Working through single edits to a small three-helix binder

Our target is an HTH cro/C1-type domain-containing protein from Bacillota, and this may be one domain of it.

Target sequence: MTDTLEIKKIIRMKGFTLDTLSKKIGISRTSLSYKINNIVEFNAQEIKHIQKILELSNEQRDHIFFAEAVDK

Starting binder, 74 residues: SRNEREAKKLIRKIRRAMRQAKRALKKASSPLDARYIKDDTKEQLRDFRQYANRQKIESPELDAVIDESFKALD

Predicted complex (target, then binder):
């Protein structure tokens, strides 16, 4: 589960747009948008790549991408 | 059916997005910040609708949840 508002804030602060970030991780802007908005999940490879590009600490990565998931 | 199963997954995800928006609105520091959160949340709802359309997921329940969610942001 991704914290949509937090990751969008960090993307902007680091000088990226969805268009430029999607190109760096190798997916379409539309696919990135769906993943950020929790419509489709990020895979582990994408999370690691985003962590590297945005220079996220492991704590920031966990806070953003592994927010508490409630299934029920 | 697969269609109904997928629609229920989207409904759950929309409700979670709305909960996140409500929490962010409680912490909003200004009316402008609150407007930004609402506008961003509406953009998320449009993405959910677009995704359902592209996947040919047809569900009156999903449509109702999306409409209800838009109204809650007004």
């Amino acid at each position: 589960m991704t914290d949509t508002l937090e990751i969008k804030k960090i993307i902007r602060m680091k000088g990226f747009t969805l268009d430029t970030l999607s190109k760096k991780i190798g997916i379409s802007r539309t696919s990135l948008s769906y993943k950020i908005n929790n419509i489709v999940e990020f895979n582990a490879q994408e999370i690691k790549h985003i962590q590297k590009i945005l220079e996220l600490s492991n704590e920031q990565r966990d806070h953003i991408f592994f927010a508490e998931a409630v299934d029920k | 059916s697969r269609n109904e199963r997928e629609a229920k997954k989207l409904i759950r995800k929309i409700r979670r997005a709305m909960r996140q928006a409500k929490r962010a609105l409680k912490k909003a520091s200004s009316p402008l910040d609150a407007r930004y959160i609402k506008d961003d949340t509406k953009e998320q709802l449009r993405d959910f609708r677009q995704y359902a359309n592209r996947q040919k997921i047809e569900s009156p329940e999903l449509d109702a949840v999306i409409d209800e969610s838009f109204k809650a942001l007004d």

Every structure and every binding outcome you are about to hear is computed by a model; none of it has been measured.

1. Y51K. The first edit sits in helix 2 of the binder, where a tyrosine becomes a lysine. Carrying Y51K, the complex with the target is predicted to be less stable than the starting design. Before the edit, Y51 lies against three target residues: Y34, I39 and V40. K51 keeps no lasting contact with the target, and the whole binder is modelled in a different pose. A plausible reading is that a charged, flexible chain is a poor replacement for an aromatic ring beside I39 and V40, which are both greasy. Since the pose moves too, the lost contacts may not be the whole story. The starting design remains our best.

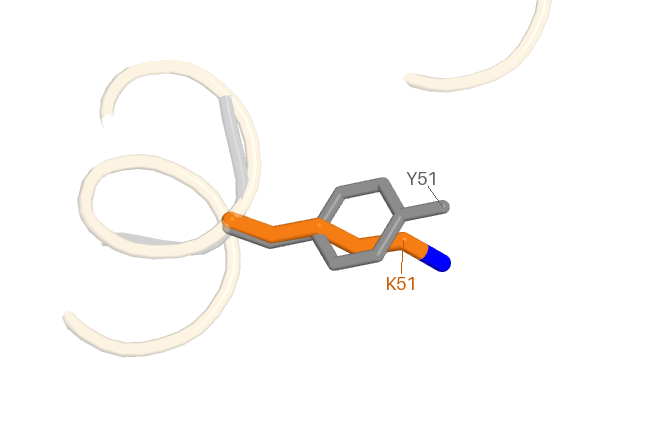
Close-up of Y51K, with the old side chain in gray, the new one in orange and the old binder laid onto the new pose; no target residue is close enough to be drawn. Only one of the repeated predictions is pictured each time, with dashes for its possible hydrogen bonds; the description keeps to bonds found in a majority of the models.

2. Y36F. We return to the starting design and go to position 36, near the beginning of helix 2, where tyrosine becomes phenylalanine. The edit removes a single hydroxyl group. Annotation for Y36F: affinity-enhancing, as a prediction. In the starting design, Y36 has no lasting contact with the target. F36 rests against the target's R12. Two further contacts appear away from the edit: the binder's R16 now lies against the target's D71, and the binder's E43 forms a salt bridge with the target's K8. Perhaps the less polar ring sits more comfortably against the long side chain of R12, though the model can't tell us how much each new contact matters. Y36F is carried forward, so the best design so far now has F36.

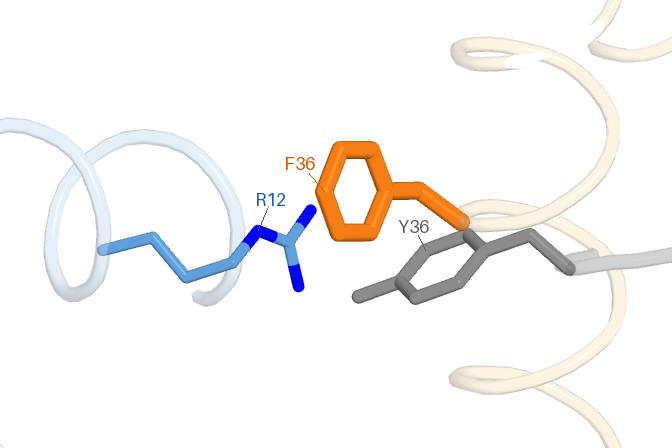
Close-up of Y36F, with the target's R12 drawn.

3. R16D. Now to helix 1 of the binder, where the arginine at position 16 becomes an aspartate. The R16D variant is set against the best design so far, and its predicted binding is found to be far inferior. R16 touches the target's M1 and D71, and it also forms a salt bridge with D71. D16 still touches M1, but both interactions with D71 are gone. The edit turns a positive charge into a negative one beside a negative target residue, so repulsion is a likely contributor. The design with F36 and the original R16 stays in front.

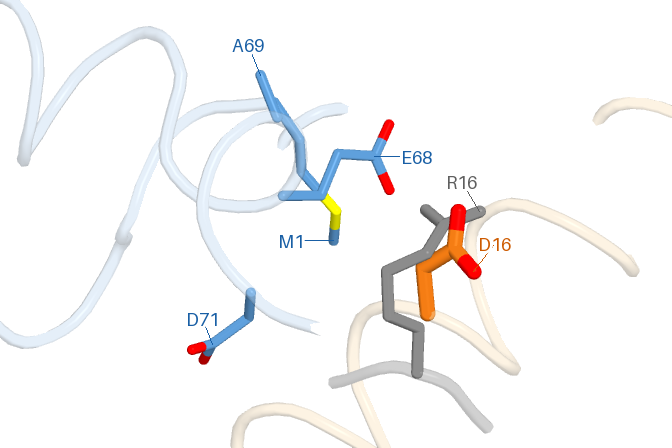
Close-up of R16D, with the target's M1, E68, A69 and D71 drawn.

4. Y51G. Back to position 51 in helix 2, this time with glycine in place of tyrosine. Carrying Y51G, the complex is predicted to be far less stable than the best design so far. Y51 again starts out against the target's Y34, I39 and V40. With G51, the model no longer settles on a binding arrangement it trusts, so there are no new contacts we can safely read. Glycine has no side chain to fill the space left by the ring, which probably matters here. Lysine, tried earlier at this position, is large but charged, and it also does worse. Neither replacement supplies an aromatic, mostly nonpolar surface. Y51 stays.

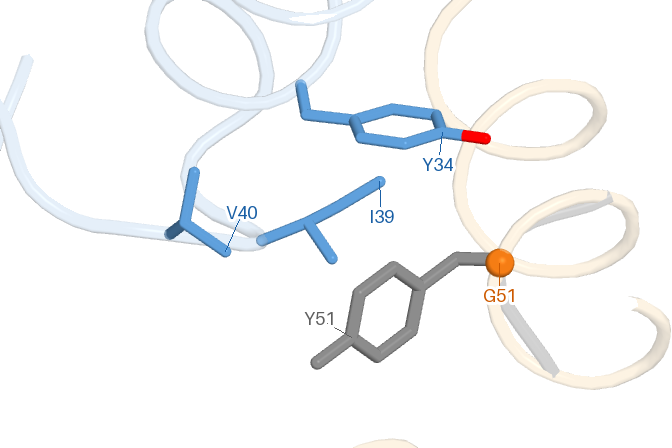
Close-up of Y51G, with the variant laid onto the earlier design's pose and the target's Y34, I39 and V40 drawn.

5. F36P. Position 36 comes up again, and the phenylalanine we have just adopted becomes a proline. Annotation for F36P: strongly affinity-reducing, as a prediction. F36 rests against the target's R12, while P36 has no lasting contact with the target. Further along the same helix, the binder's R54 also loses its hydrogen bond to the target's Y34. Proline fits badly inside most helices, so the edit may disturb helix 2 as well as remove the ring. The contacts alone can't separate those two effects. F36 is kept.

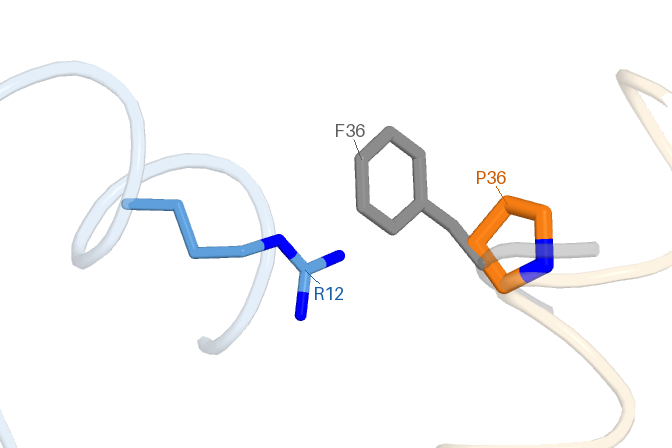
Close-up of F36P, with the target's R12 drawn.

6. F48M. Still in helix 2, the phenylalanine at position 48 becomes a methionine. The F48M variant is set against the best design so far, and its predicted binding is found to be far inferior. F48 lies against the target's I39, one nonpolar side chain beside another. Methionine is nonpolar too, yet the model finds no arrangement for M48 that it can stand behind. So being greasy doesn't seem to be enough at this position, and the flexible methionine may fill the space differently from a flat, rigid ring. The best design keeps F48.

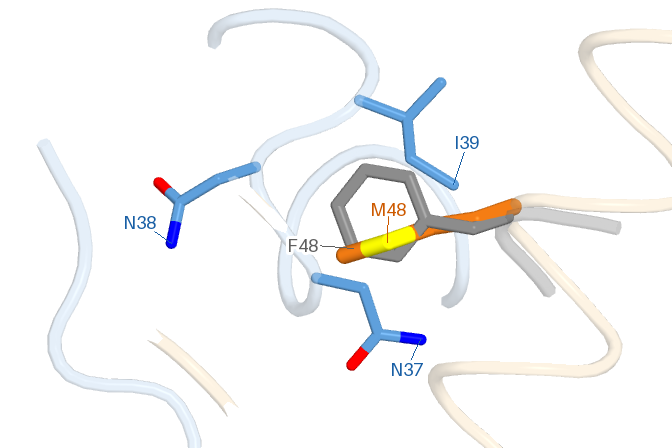
Close-up of F48M, with the target's N37, N38 and I39 drawn.

7. L10V. This edit is in helix 1, where leucine 10 becomes valine, a slightly smaller nonpolar residue. Carrying L10V, the complex is predicted to be far less stable than the best design so far. L10 has only a marginal contact with the target's I39, and with V10 the predicted binding arrangement becomes unreliable. Such a slight contact doesn't explain so large a drop. L10 might matter to the binder's own packing, but nothing here shows that. The leucine remains.

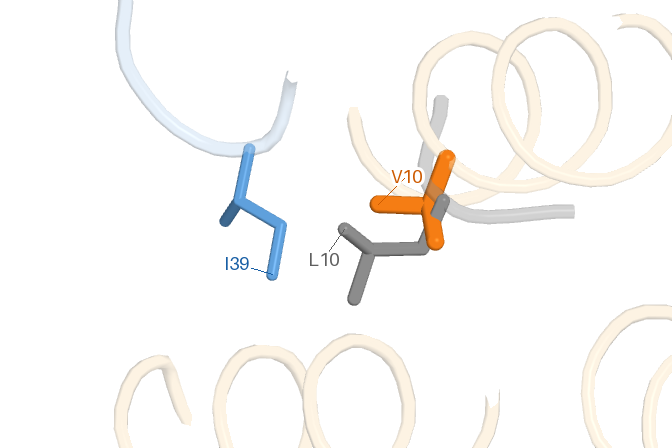
Close-up of L10V, with the target's I39 drawn.

8. D47S. In the middle of helix 2, aspartate 47 becomes serine, which is smaller and carries no charge. Annotation for D47S: strongly affinity-reducing, as a prediction. D47 is a busy residue: it hydrogen-bonds to the target's S33 and N37 and also lies against Y34. Once S47 is in place, the model gives no dependable picture of the complex. Serine can still hydrogen-bond, but its shorter side chain may not satisfy the same partners. D47 stays in the best design.

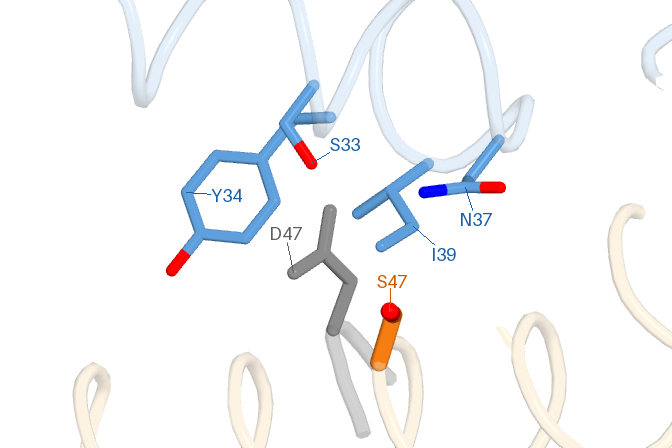
Close-up of D47S, with the target's S33, Y34, N37 and I39 drawn.

9. L10Y. We revisit position 10 in helix 1, now replacing leucine with the much larger, aromatic tyrosine. The L10Y variant is set against the best design so far, and its predicted binding is found to be far inferior. The starting point is the same marginal contact between L10 and the target's I39, and again the modelled pose can't be trusted after the edit. Valine is smaller than leucine and tyrosine is larger, and both do badly, so this site may be sensitive to size in either direction. The contacts still don't tell us why. L10 is retained.

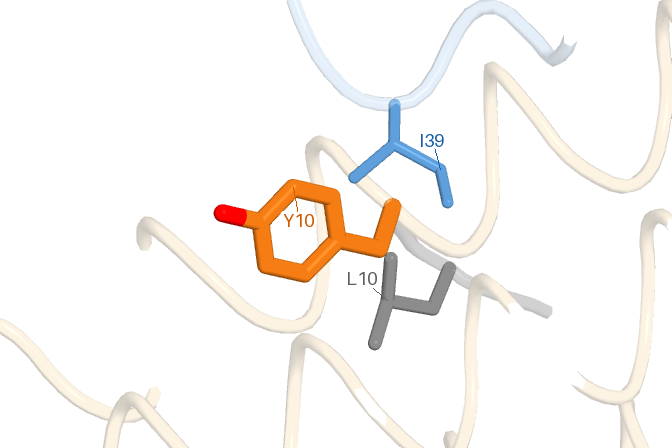
Close-up of L10Y, with the target's I39 drawn.

10. R16K. Position 16 in helix 1 returns, with arginine becoming lysine, so the positive charge is preserved. Carrying R16K, the complex is predicted to be far less stable than the best design so far. R16 touches the target's M1 and D71 and has its salt bridge with D71. K16 keeps only the contact with M1. This refines what we took from R16D: repulsion may hurt the aspartate, but a positive charge by itself doesn't rescue the position. Arginine's larger, flatter end group may suit this spot better than lysine's. R16 is kept.

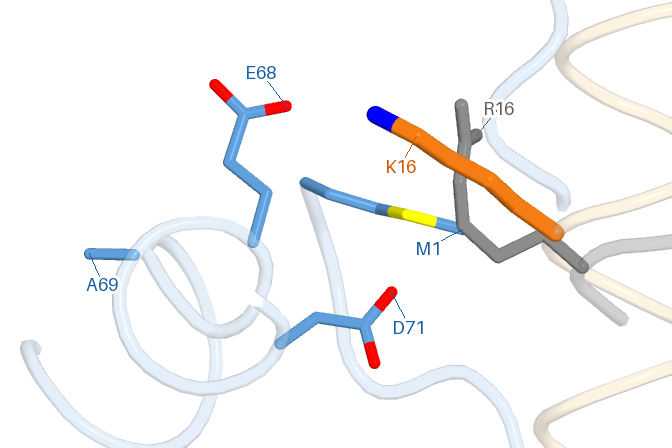
Close-up of R16K, with the target's M1, E68, A69 and D71 drawn.

11. F48W. At position 48 in helix 2, phenylalanine now becomes tryptophan, which keeps the aromatic character but is bulkier. Annotation for F48W: strongly affinity-reducing, as a prediction. The contact at stake is the one between F48 and the target's I39, and the model can't place the W48 variant with any assurance. Methionine is nonpolar without a ring; tryptophan has a ring system but more bulk. Both fail by a wide margin, which suggests that the size and shape of phenylalanine matter here. F48 remains in place.

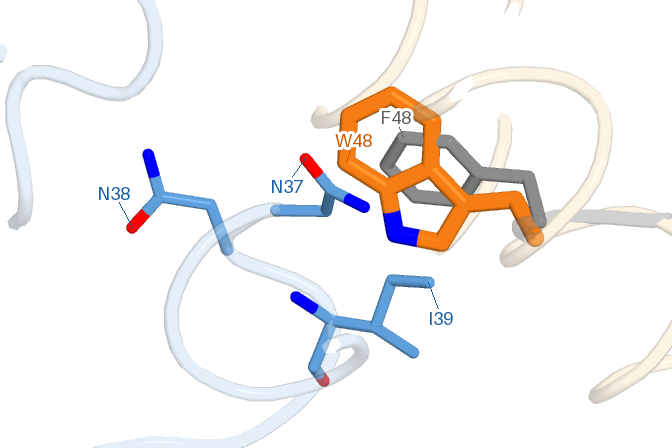
Close-up of F48W, with the variant laid onto the earlier design's pose and the target's N37, N38 and I39 drawn.

12. K56G. This edit moves out of the helices and into a loop, where lysine 56 becomes glycine. The K56G variant is set against the best design so far, and its predicted binding is found to be inferior. Neither K56 nor G56 has a lasting contact with the target. The one recorded change is elsewhere: the binder's R16 no longer lies against the target's D71. Glycine makes a chain more flexible, so an indirect effect is possible, but the contacts don't establish one. K56 is kept for now.

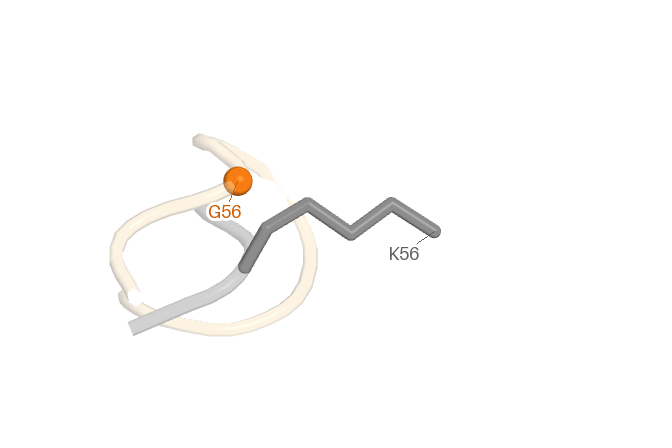
Close-up of K56G; no target residue is close enough to be drawn.

13. Q20A. In helix 1, glutamine 20 becomes alanine, a small residue whose side chain can't hydrogen-bond. Carrying Q20A, the complex is predicted to be about as stable as the best design so far. That is worth a pause, because Q20 has a hydrogen bond to the target's D3 and A20 has no lasting contact at all. The binder's R16 also stops touching D71. The likely inference is that the bond to D3 adds little to the predicted binding. With no gain to bank, the best design keeps Q20.

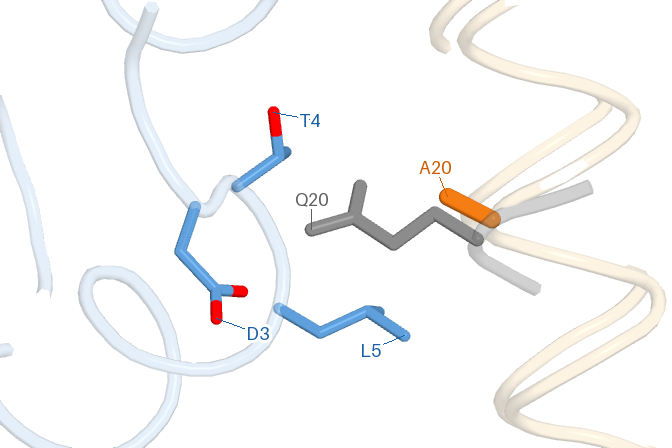
Close-up of Q20A, with the target's D3, T4 and L5 drawn.

14. D47E. We come back to position 47 in helix 2, where aspartate becomes glutamate: same charge, slightly longer side chain. Annotation for D47E: strongly affinity-reducing, as a prediction. D47 has its hydrogen bonds to the target's S33 and N37 and its contact with Y34. For E47, the model offers no arrangement we can rely on. Serine is shorter and uncharged, glutamate is longer and charged, and both fall far behind. The position therefore seems to need both the acid and the right length. D47 stays.

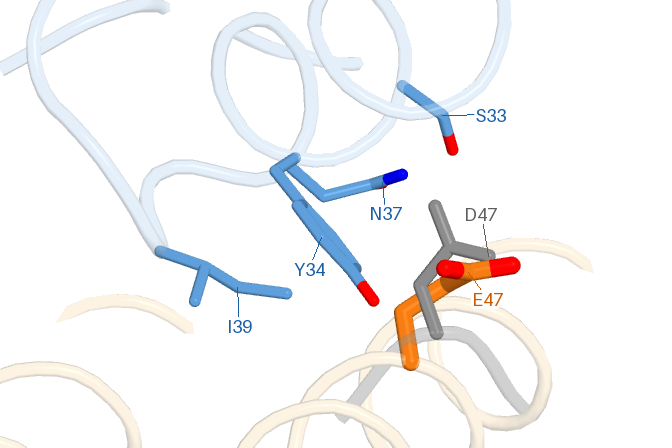
Close-up of D47E, with the target's S33, Y34, N37 and I39 drawn.

15. D40V. Near the start of helix 2, aspartate 40 becomes valine, trading a charged side chain for a nonpolar one. The D40V variant is set against the best design so far, and its predicted binding is found to be superior. D40 touches the target's L5 and K8, forms a salt bridge with R12, and makes a hydrogen bond to K8 through its own backbone. V40 keeps the contacts with L5 and K8 but loses the salt bridge and the hydrogen bond. Meanwhile the binder's F36 gains a contact with K8. Valine's nonpolar surface may simply be a better neighbor for L5, and that may outweigh the lost polar interactions. D40V is carried forward, so the best design so far has both F36 and V40.

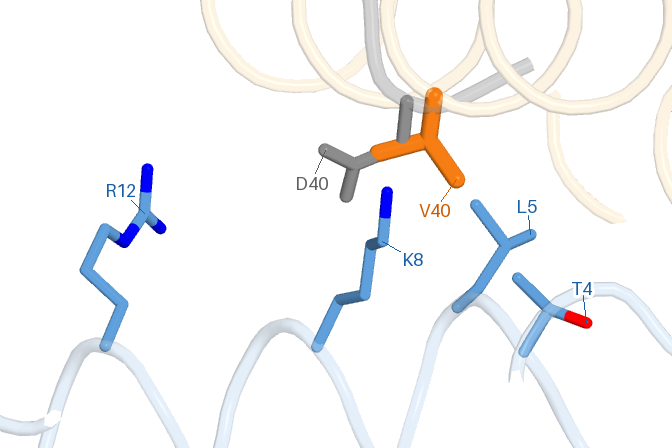
Close-up of D40V, with the target's T4, L5, K8 and R12 drawn.

16. Q50D. Further along helix 2, glutamine 50 becomes aspartate, which is shorter and negatively charged. Carrying Q50D, the complex is predicted to be about as stable as the best design so far. Q50 hydrogen-bonds to the target's Y34, and so does D50. Keeping that bond is a reasonable explanation for the small effect. The best design is unchanged, with Q50 in place.

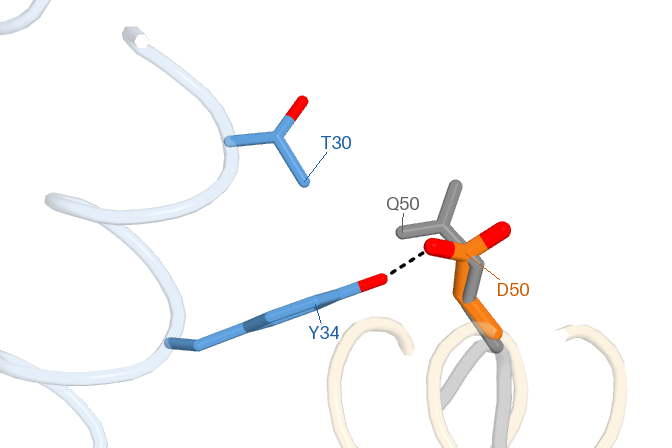
Close-up of Q50D, with the target's T30 and Y34 drawn.

17. I57V. In the loop after helix 2, isoleucine 57 becomes valine, a modest trim of one nonpolar side chain into another. Annotation for I57V: affinity-neutral, as a prediction. Neither residue has a lasting contact with the target, and the two are chemically close, so a flat result is unsurprising. I57 remains.

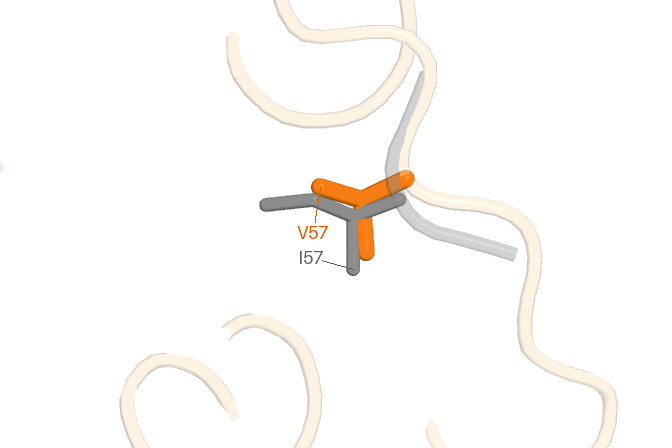
Close-up of I57V; no target residue is close enough to be drawn.

18. K56G. We have met this loop edit before, but now it is made in the design that carries V40 as well as F36. The K56G variant is set against this best design so far, and its predicted binding is found to be about indistinguishable. As before, neither the lysine nor the glycine has a lasting contact with the target. In the earlier background the same edit did worse. So its predicted effect seems to depend on the rest of the sequence, and the contacts don't explain how. K56 is kept.

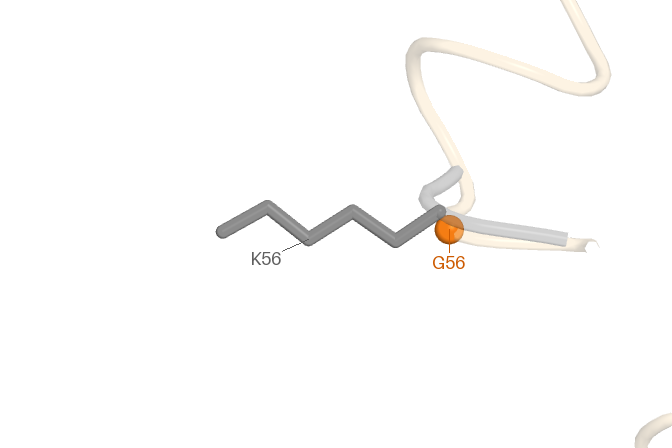
Close-up of K56G in the design carrying V40; no target residue is close enough to be drawn.

19. P60A. At position 60 in helix 3, proline becomes alanine. Carrying P60A, the complex is predicted to be about as stable as the best design so far. Neither P60 nor A60 has a lasting contact with the target, which fits the absence of any clear effect. The best design keeps its proline.

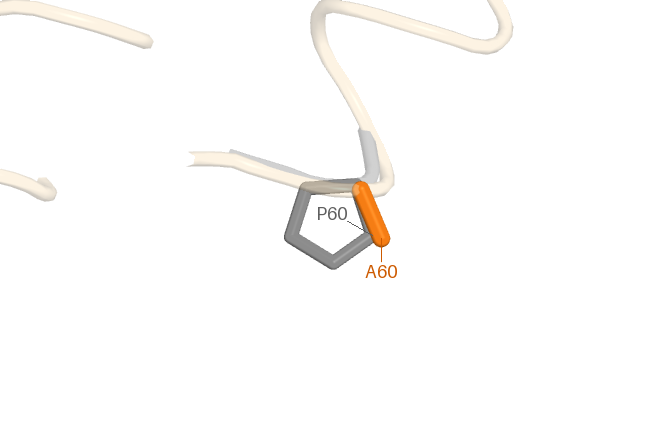
Close-up of P60A; no target residue is close enough to be drawn.

That completes the series. The overall best is the starting design with two edits, Y36F and D40V, and it is predicted to bind far better than the starting design.

Final binder: SRNEREAKKLIRKIRRAMRQAKRALKKASSPLDARFIKDVTKEQLRDFRQYANRQKIESPELDAVIDESFKALD

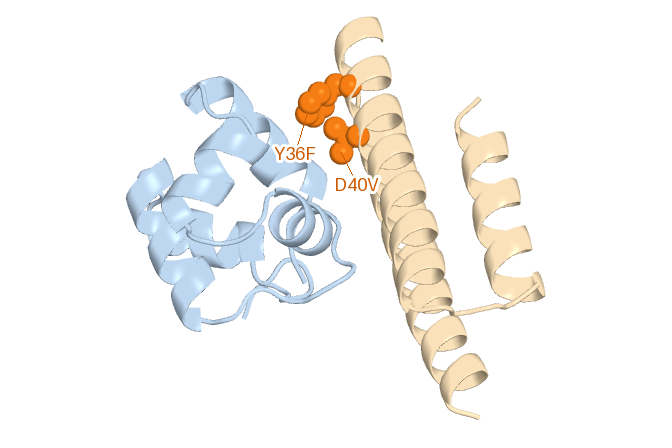
The whole final complex, with the target in pale blue, the binder in pale orange, and the side chains that differ from the start as orange spheres.

So what does this target want from a binder? The predictions favor one well-fitted helix, helix 2, doing most of the work, with support from helix 1.

At the start of helix 2, they favor nonpolar side chains. F36 lies against the target's K8, K9 and R12, and V40 against L5 and K8. Although the target is positively charged here, replacing an acid with valine at position 40 helps. Charge still has a place nearby, since E43 forms a salt bridge with K8 in the final model. Proline at 36 is one to avoid.

In the middle of the helix, the predictions favor a close fit. D47 serves S33, N37 and Y34, and neither a shorter uncharged residue nor a longer acid replaces it. F48 meets I39, and neither methionine nor tryptophan will do. Y51 covers Y34, I39 and V40, and both lysine and glycine lose ground. Position 50 is more forgiving: glutamine and aspartate both reach Y34.

In helix 1, the predictions favor arginine at 16 and leucine at 10, though the contacts only partly explain the first and hardly explain the second. The contact between R16 and D71 deserves particular caution, because it is absent from the final model. K13, Q44 and R54 also make polar contacts in that model, but no edit tests them.

Finally, a contact is not automatically valuable. Losing the bond from Q20 to D3 costs little, and losing the salt bridge at position 40 accompanies a gain. Positions away from the target, such as 57 and 60, tolerate the small edits tried here, while 56 depends on its background. The predictions favor protecting the close-fitting core of helix 2 first, and retesting the other positions whenever the sequence around them changes.